Target: Hpt domain-containing protein from unclassified Hwangdonia, possibly a single domain of it.

Target sequence: MNNVKSPYLDLQPLKEDTKNNKDIYVKLIELFLMSIDEYIEVMDKELNTLNWPKLFSVTHKMISSIRMFGASGLEPIMLELECDFRDQNNLERIHKHVNSTLNIFNQVKKELQTELKLIENDET

Starting minibinder sequence: SEKEEKKKLKEVLKKIQENIDKSKTDEDKEAYEILYNLVKKYELPPELPQKYFDAVKEIVKAQN

This is the structural model for those sequences.
Amino acid sequence: MNNVKSPYLDLQPLKEDTKNNKDIYVKLIELFLMSIDEYIEVMDKELNTLNWPKLFSVTHKMISSIRMFGASGLEPIMLELECDFRDQNNLERIHKHVNSTLNIFNQVKKELQTELKLIENDET
Amino acid sequence: SEKEEKKKLKEVLKKIQENIDKSKTDEDKEAYEILYNLVKKYELPPELPQKYFDAVKEIVKAQN
Repeated sequence: MNNVKSPYLDLQPLKEDTKNNKDIYVKLIELFLMSIDEYIEVMDKELNTLNWPKLFSVTHKMISSIRMFGASGLEPIMLELECDFRDQNNLERIHKHVNSTLNIFNQVKKELQTELKLIENDET
Repeated sequence: SEKEEKKKLKEVLKKIQENIDKSKTDEDKEAYEILYNLVKKYELPPELPQKYFDAVKEIVKAQN
């Protein structure tokens, strides 16, 4: 059941924005994968200790990336998280939302990795 | 702060524009123009435009 075009990832705008420049498109995807890994790591390491500055910072940075990479379905959840981390509020909702974003970002990672492999095979 | 982020965004856009102006090939120019347009369109927070700019500079360097 791997659906390359999930409701959380649409890469067509990025392909158009990069004007079919494969090197830039690939590099931006690689940087987004690194950003997802950073987000996951910060949530794993910092949520239970309530490191509000790190939680807010990684969430704030990720919101622009999810817009650019066509993962805008995550935006409502991420905006609520950003507010809750800023206000240091709504702990039950924070845990629910973080868990949801971790599941979704793991799916998005798999789709991005599949896209990179498809591009790599075309180059040969 | 939002004001500080917008100032840093303008500074990065200026640096990218300088590289557009300095580009000797259409390929290099296009690479920087793509980046400029993405950064402006999505109003990326300060750390991301710098990382993306460094990555494009490495791509352009490898092309030359």

All structures and binding effects described here are computed predictions rather than laboratory measurements.

## Round 1: Position 41

What does p.Lys41Arg do in the binder's second helix?

Prediction: The variant is predicted to bind worse. Arginine keeps the salt bridge that lysine makes with target Asp17, and binder Pro45 gains contact with target His60, but binder Ile34 loses target Lys19 and Asn21. The bulkier charged group may shift the helix, so conserving charge need not conserve fit. The starting design remains the parent sequence.

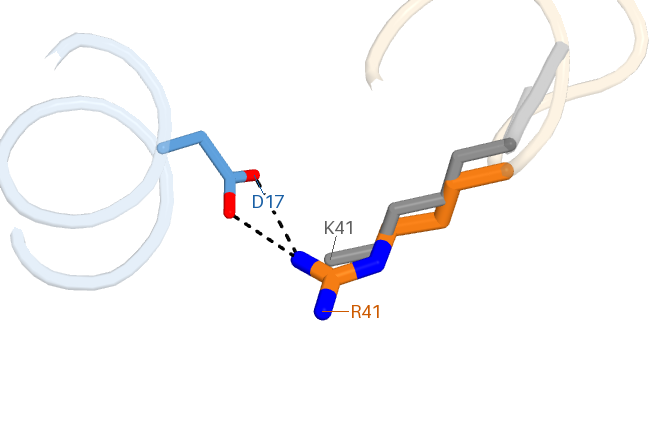
Close-up of p.Lys41Arg beside Asp17, with the old side chain in gray, the new one in orange and target residues in blue. Dashes in these pictures mark polar contacts in a single prediction; the text goes by what most predictions agree on, which may be fewer bonds.

## Round 2: Position 38

Does p.Leu38Ile, also in the second helix, make a difference?

Prediction: Predicted affinity is essentially unchanged. Both side chains rest against target Asp17 and Met68. They share a size and a nonpolar character, and the site seems to tolerate either branching pattern. Leu38 stays.

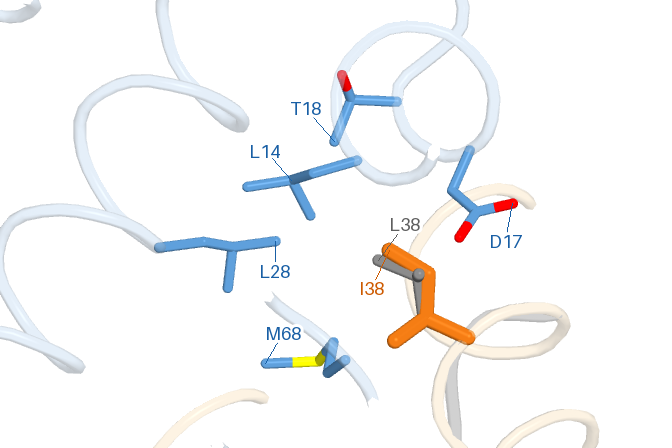
p.Leu38Ile with target Leu14, Asp17, Thr18, Leu28 and Met68.

## Round 3: Positions 38, 52 and 55

How does p.Leu38Trp/p.Tyr52Leu/p.Ala55Tyr fare across the second and third helices?

Prediction: It ranks far worse, and the complex cannot be modelled reliably. In the parent, Leu38 meets target Asp17 and Met68, Tyr52 meets Leu28, Leu31 and Met68, and Ala55 meets Lys27. Large rings at 38 and 55 could crowd the interface, though no mutation can be singled out. None is kept.

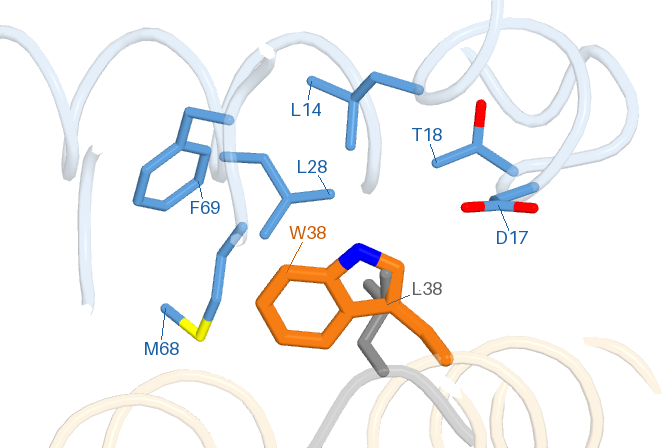
p.Leu38Trp with target Leu14, Asp17, Thr18, Leu28, Met68 and Phe69.

## Round 4: Positions 5, 31 and 47

What follows from p.Glu5Gly/p.Ala31Gly/p.Glu47Gln, one mutation in each helix?

Prediction: The combination is expected to reduce affinity. Gly5 loses the hydrogen bond to target His60, while neutral Gln47 gives up the salt bridge and close packing with target Lys61. Position 31 only grazes target Ile24 either way. The lost polar interactions may explain the result, as may glycine's tendency to loosen helices. The parent stands.

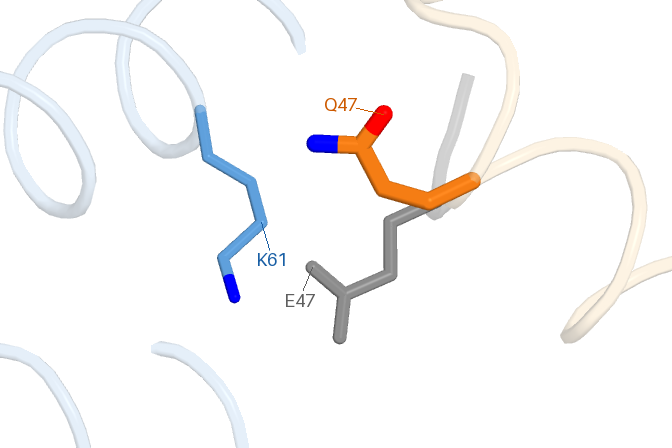
p.Glu47Gln beside target Lys61.

## Round 5: Position 42

What happens with p.Tyr42Gly, in the loop between the second and third helices?

Prediction: Predicted affinity decreases sharply. Tyr42 hydrogen-bonds to target Asp17 and lies against Arg67 and Met68, whereas glycine makes no lasting contact. New contacts elsewhere, with target Leu14, Lys19 and Leu31, do not compensate. Tyrosine probably suits this spot because it combines a broad ring with a polar tip, and it is retained.

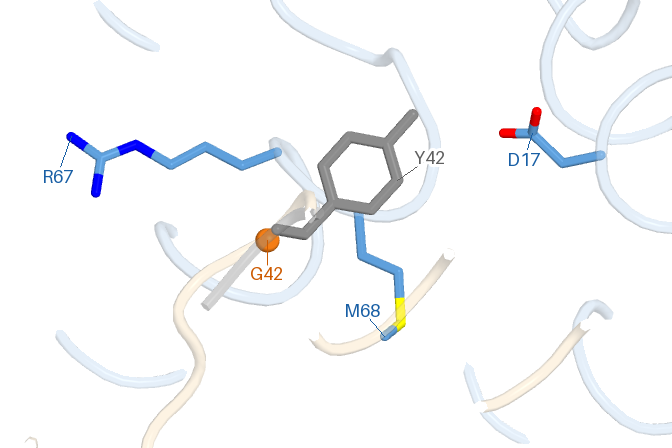
p.Tyr42Gly with target Asp17, Arg67 and Met68.

## Round 6: Positions 34, 45 and 48

What is the effect of p.Ile34Gln/p.Pro45Thr/p.Leu48Glu, spanning the second helix, loop and third helix?

Prediction: This variant comes out behind in the prediction. Ile34 covers target Thr18, Lys19, Asn21 and Ile24, but glutamine holds only Thr18. Glu48 merely brushes target Lys61, against which leucine sat closely. Thr45 replaces proline's packing against target Ser64 with a backbone hydrogen bond and reaches His60 and Lys61. Losing nonpolar packing at 34 and 48 plausibly outweighs those additions, and the set is dropped.

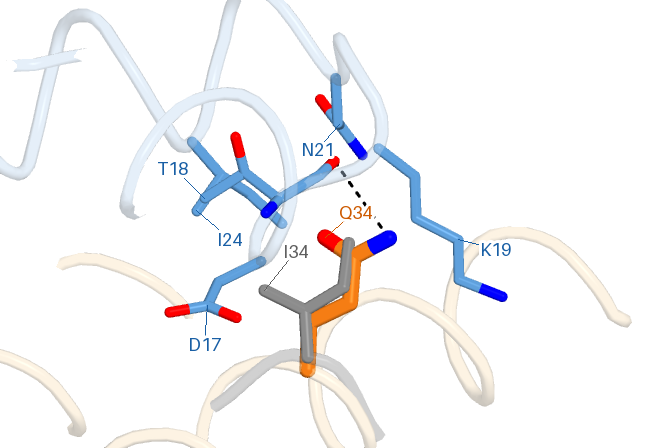
p.Ile34Gln with target Asp17, Thr18, Lys19, Asn21 and Ile24.

## Round 7: Positions 30, 43 and 48

Does p.Glu30Asp/p.Glu43Gln/p.Leu48Met, in the same three segments, alter the picture?

Prediction: It ranks about level with the parent sequence, which stays. Asp30 loses only faint contacts with target Lys19 and Asn21, and position 43 still skims target Ser64. Methionine takes over leucine's contact with target Lys61, consistent with a flexible nonpolar chain being acceptable at 48.

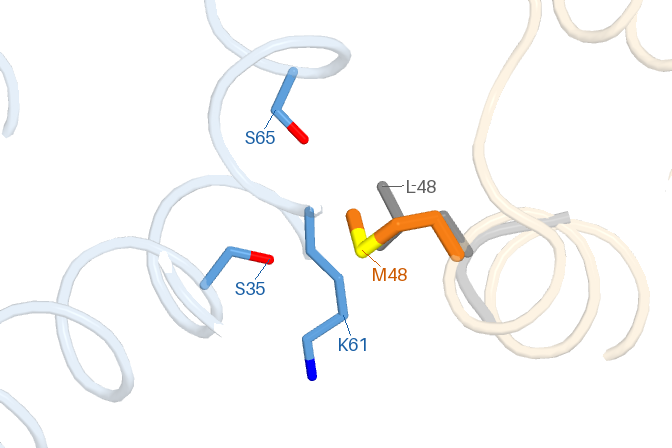
p.Leu48Met with target Ser35, Lys61 and Ser65.

## Round 8: Positions 30, 41 and 44

Where does p.Glu30Gln/p.Lys41Ser/p.Leu44Met, in the second helix and loop, leave the design?

Prediction: It is predicted to bind far worse, with no dependable bound arrangement. In the parent, Glu30 is peripheral, Lys41 pairs with target Asp17 and Leu44 leans on target Ser64. Short, uncharged serine cannot supply the salt bridge, making it a reasonable but unproven suspect. The mutations are discarded.

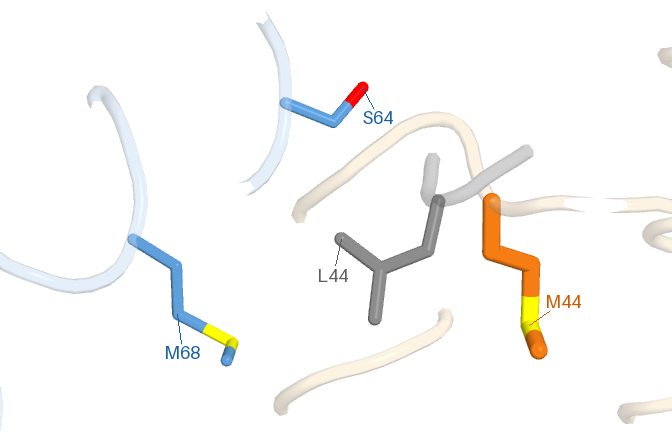
p.Leu44Met, overlaid on the parent's pose, with target Ser64 and Met68.

## Round 9: Position 52

How does p.Tyr52Ile play out in the third helix?

Prediction: This mutation is expected to enhance affinity. Isoleucine keeps tyrosine's contacts with target Leu28 and Leu31 but lets go of Met68. Binder Lys41 now nestles against target Asp17 and binder Val56 reaches target Ile24, although contacts from Ile34 to target Asn21 and Ile59 to target Lys27 disappear. A smaller, wholly nonpolar side chain may let the helix settle more comfortably on this leucine patch. The variant becomes the parent sequence.

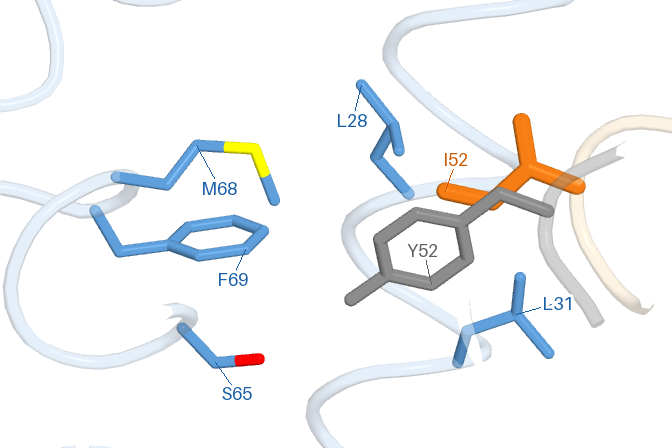
p.Tyr52Ile with target Leu28, Leu31, Ser65, Met68 and Phe69.

## Round 10: Position 11

Does p.Glu11Ala in the first helix matter?

Prediction: Predicted affinity holds steady. Neither residue makes a lasting contact with the target, and alanine suits a helix well. Binder Glu5 gains some packing against target His60 without evident benefit. Glu11 stays.

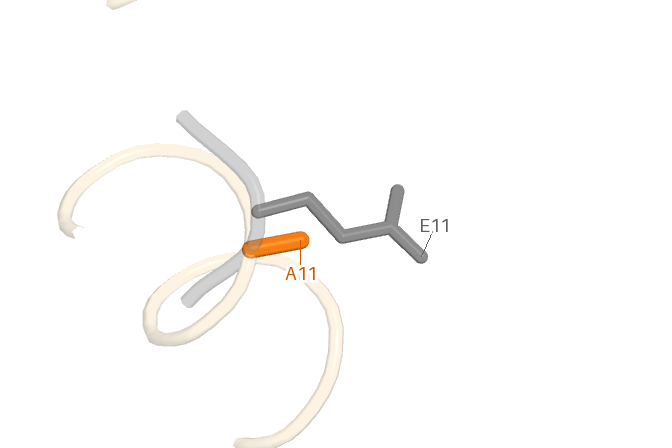
p.Glu11Ala, with no target residue near enough to draw.

## Round 11: Position 43

What comes of p.Glu43Val in the loop?

Prediction: The variant ranks worse. In the current parent, Glu43 makes a backbone hydrogen bond with target Ser64, which fades to a glancing contact with valine. Binder Ile52 regains target Met68, to no net advantage. Valine branches close to the main chain and may disfavor the loop shape that the bond requires. Glu43 is retained.

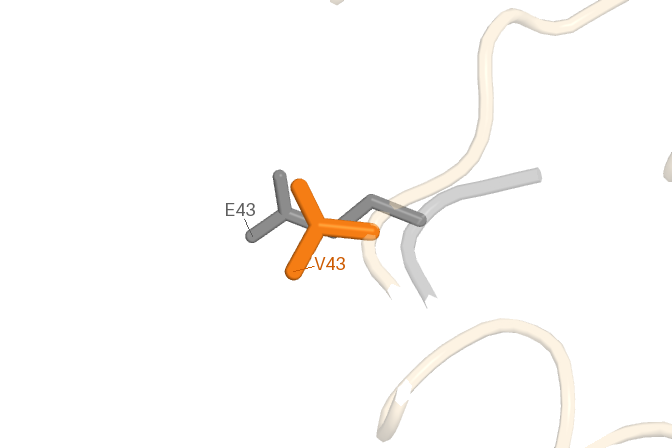
p.Glu43Val, with no target residue close enough to show.

## Round 12: Positions 30, 44 and 45

How does p.Glu30Met/p.Leu44Ala/p.Pro45Ser, in the second helix and loop, compare?

Prediction: It comes out roughly even in the prediction. Ala44 still meets target Ser64, and Ser45 replaces proline's packing there with backbone and side-chain hydrogen bonds. Binder Leu48 gains target Met68 and Phe69. Meanwhile, Met30 loses glutamate's contact with target Lys19, and the packing gained by binder Lys41 and Val56 in round 9 disappears. Gains and losses may cancel, and the parent is unchanged.

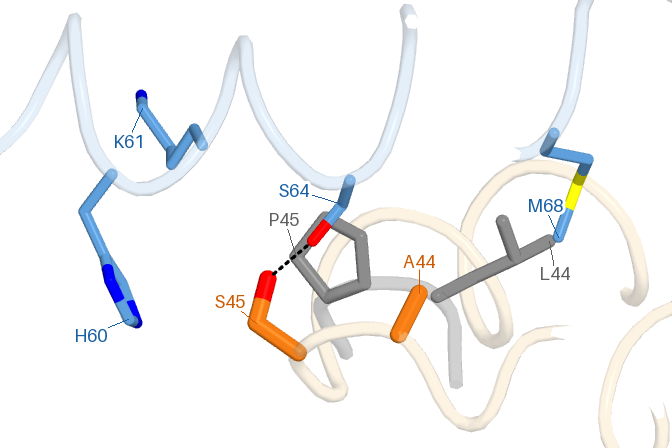
p.Leu44Ala/p.Pro45Ser with target His60, Lys61, Ser64 and Met68.

## Round 13: Position 14

What does the charge reversal p.Lys14Asp do in the first helix?

Prediction: The design is predicted to bind about as well as before. Neither side chain engages the target consistently, which probably explains why the sign of the charge matters so little. Lys14 stays.

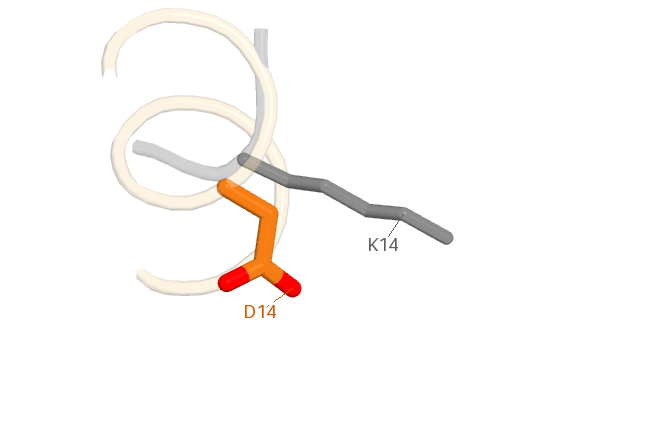
p.Lys14Asp, with no target residue within drawing range.

## Round 14: Positions 34, 42 and 43

What results from p.Ile34Ser/p.Tyr42Asn/p.Glu43Tyr in the second helix and loop?

Prediction: Predicted affinity decreases steeply, and the binder's placement becomes uncertain. The parent's Ile34 covers target Thr18, Lys19 and Ile24, Tyr42 engages Asp17, Arg67 and Met68, and Glu43 bonds to Ser64 through the backbone. Small polar residues at 34 and 42 probably remove too much packing surface, echoing rounds 5 and 6, though the three effects cannot be separated. None carries forward.

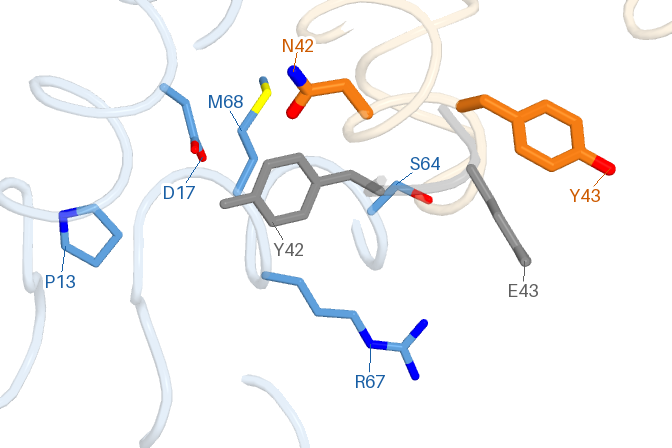
p.Tyr42Asn/p.Glu43Tyr, overlaid on the parent's pose, with target Pro13, Asp17, Ser64, Arg67 and Met68.

## Round 15: Positions 43, 47 and 55

How does p.Glu43Ser/p.Glu47Met/p.Ala55Glu, in the loop and third helix, perform?

Prediction: It is predicted to bind worse. Ser43 preserves the backbone bond to target Ser64, and Glu55 adds a salt bridge to alanine's contact with target Lys27. Met47 loses a light touch on target Lys61, and binder Val56 leaves target Ile24. These contacts do not clearly explain the decline, but an added salt bridge evidently guarantees nothing. The parent stands.

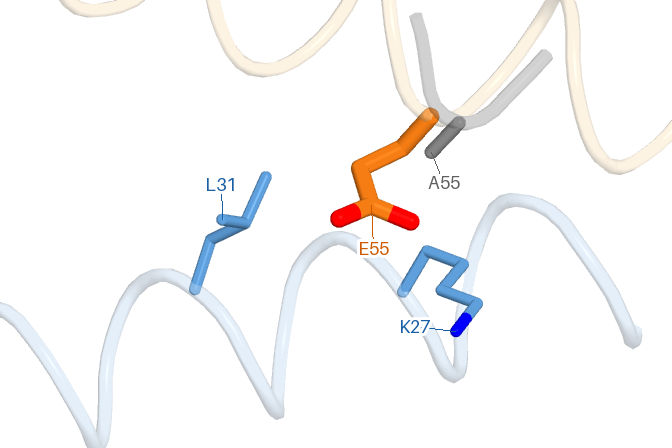
p.Ala55Glu with target Lys27 and Leu31.

## Round 16: Position 52

Does p.Ile52Leu change anything in the third helix?

Prediction: The two rank about the same. Leucine sits against target Leu28 and Leu31 just as isoleucine does. Taken with round 9, this suggests that the patch favors a medium-sized aliphatic residue, whatever its branching. Ile52 stays.

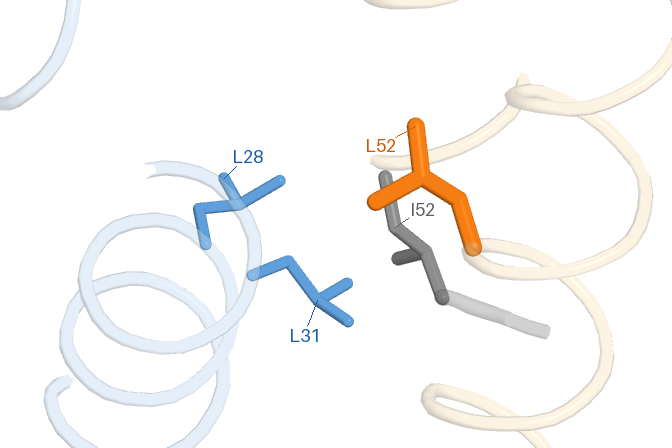
p.Ile52Leu with target Leu28 and Leu31.

## Round 17: Positions 5, 34 and 44

What about p.Glu5Asp/p.Ile34Thr/p.Leu44Ile, in the first two helices and the loop?

Prediction: The set comes out behind in the prediction. The shorter Asp5 loses the hydrogen bond to target His60, and Thr34 keeps target Thr18 and Ile24 but loses Lys19. Ile44 retains target Ser64 and adds Met68. Reduced reach at 5 and 34 is a plausible cause, and the set is not adopted.

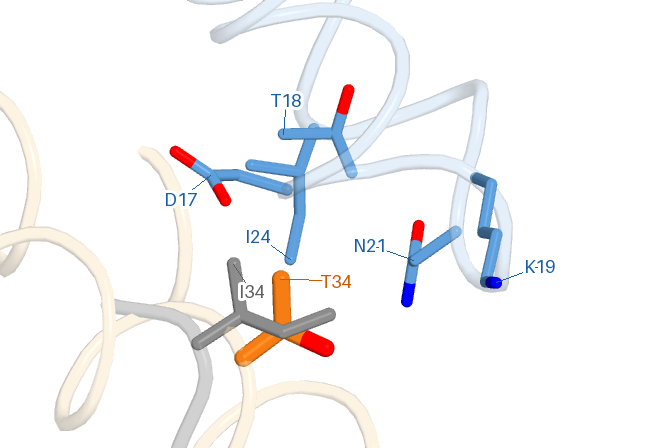
p.Ile34Thr with target Asp17, Thr18, Lys19, Asn21 and Ile24.

## Round 18: Positions 44, 45 and 63

What is the effect of p.Leu44Val/p.Pro45Thr/p.Gln63Asn, in the loop and third helix?

Prediction: Predicted affinity increases markedly. Val44 keeps the contact with target Ser64. Where proline only rested against Ser64, Thr45 forms backbone and side-chain hydrogen bonds and also meets target His60. Position 63 stays clear of the target. Elsewhere, binder Glu43 gains a backbone bond to target Arg67, Leu48 reaches target Met68 and Glu5 presses against target His60, while Val56 loses target Ile24.

Threonine offers a hydroxyl, a methyl group and the backbone NH that proline lacks, which may seat the loop better. It cannot take sole credit, since Thr45 also appears in round 6 and Ser45 makes similar bonds in round 12, neither with a predicted gain. All three mutations carry forward.

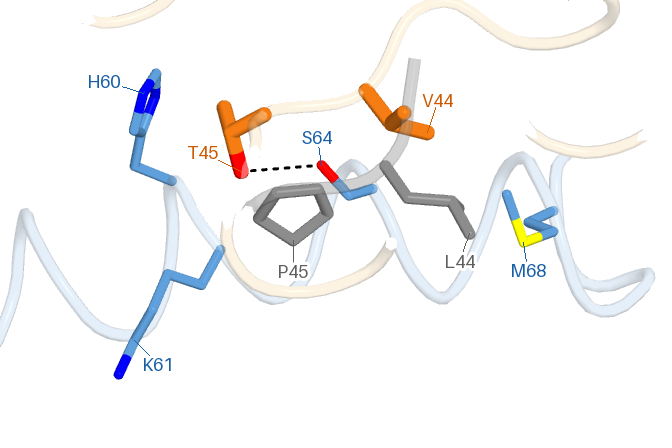
p.Leu44Val/p.Pro45Thr with target His60, Lys61, Ser64 and Met68.

## What the predictions favor

The best design overall is p.Leu44Val/p.Pro45Thr/p.Tyr52Ile/p.Gln63Asn, which has a confidently modelled interface and is predicted to bind far better than the starting design.

Final sequence: SEKEEKKKLKEVLKKIQENIDKSKTDEDKEAYEILYNLVKKYEVTPELPQKIFDAVKEIVKANN

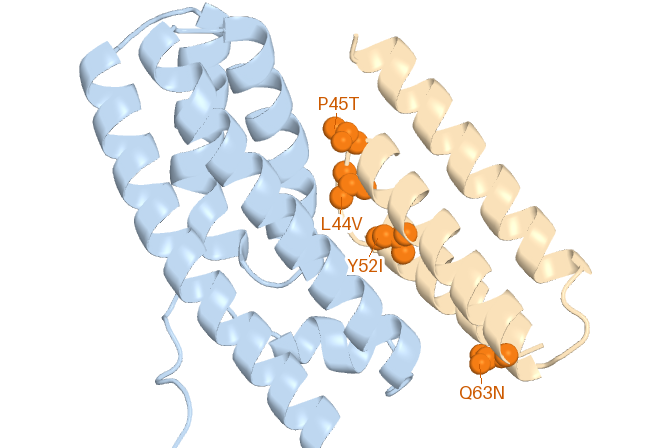
The final complex, with the target in pale blue, the binder in pale orange and side chains that differ from the start as orange spheres.

The predictions favor medium-sized nonpolar side chains along the binder's second and third helices. In the final model, Ile34 covers target Thr18, Lys19 and Ile24, and Ile59 meets Asp23, Ile24 and Lys27. Leu38, Leu48 and Ile52 gather around target Met68, the latter two also reaching Phe69. Leucine and isoleucine serve equally at 38 and 52.

Polar interactions frame this packing. Target Asp17 is best served by binder Lys41 and Tyr42, whose ring also lies against Arg67 and Met68. Around target His60 and Ser64, the favored arrangement is Val44 with a hydrogen-bonding Thr45, supported by Glu5. Binder positions 11 and 14 appear tolerant.

The predictions argue against removing the Tyr42 side chain, placing arginine at 41 or valine at 43, and keeping tyrosine at 52. With less certainty, because these mutations come in groups, they also discourage polar residues at 34, glutamate at 48, serine at 41, shorter residues at 5 and large rings at 38 and 55.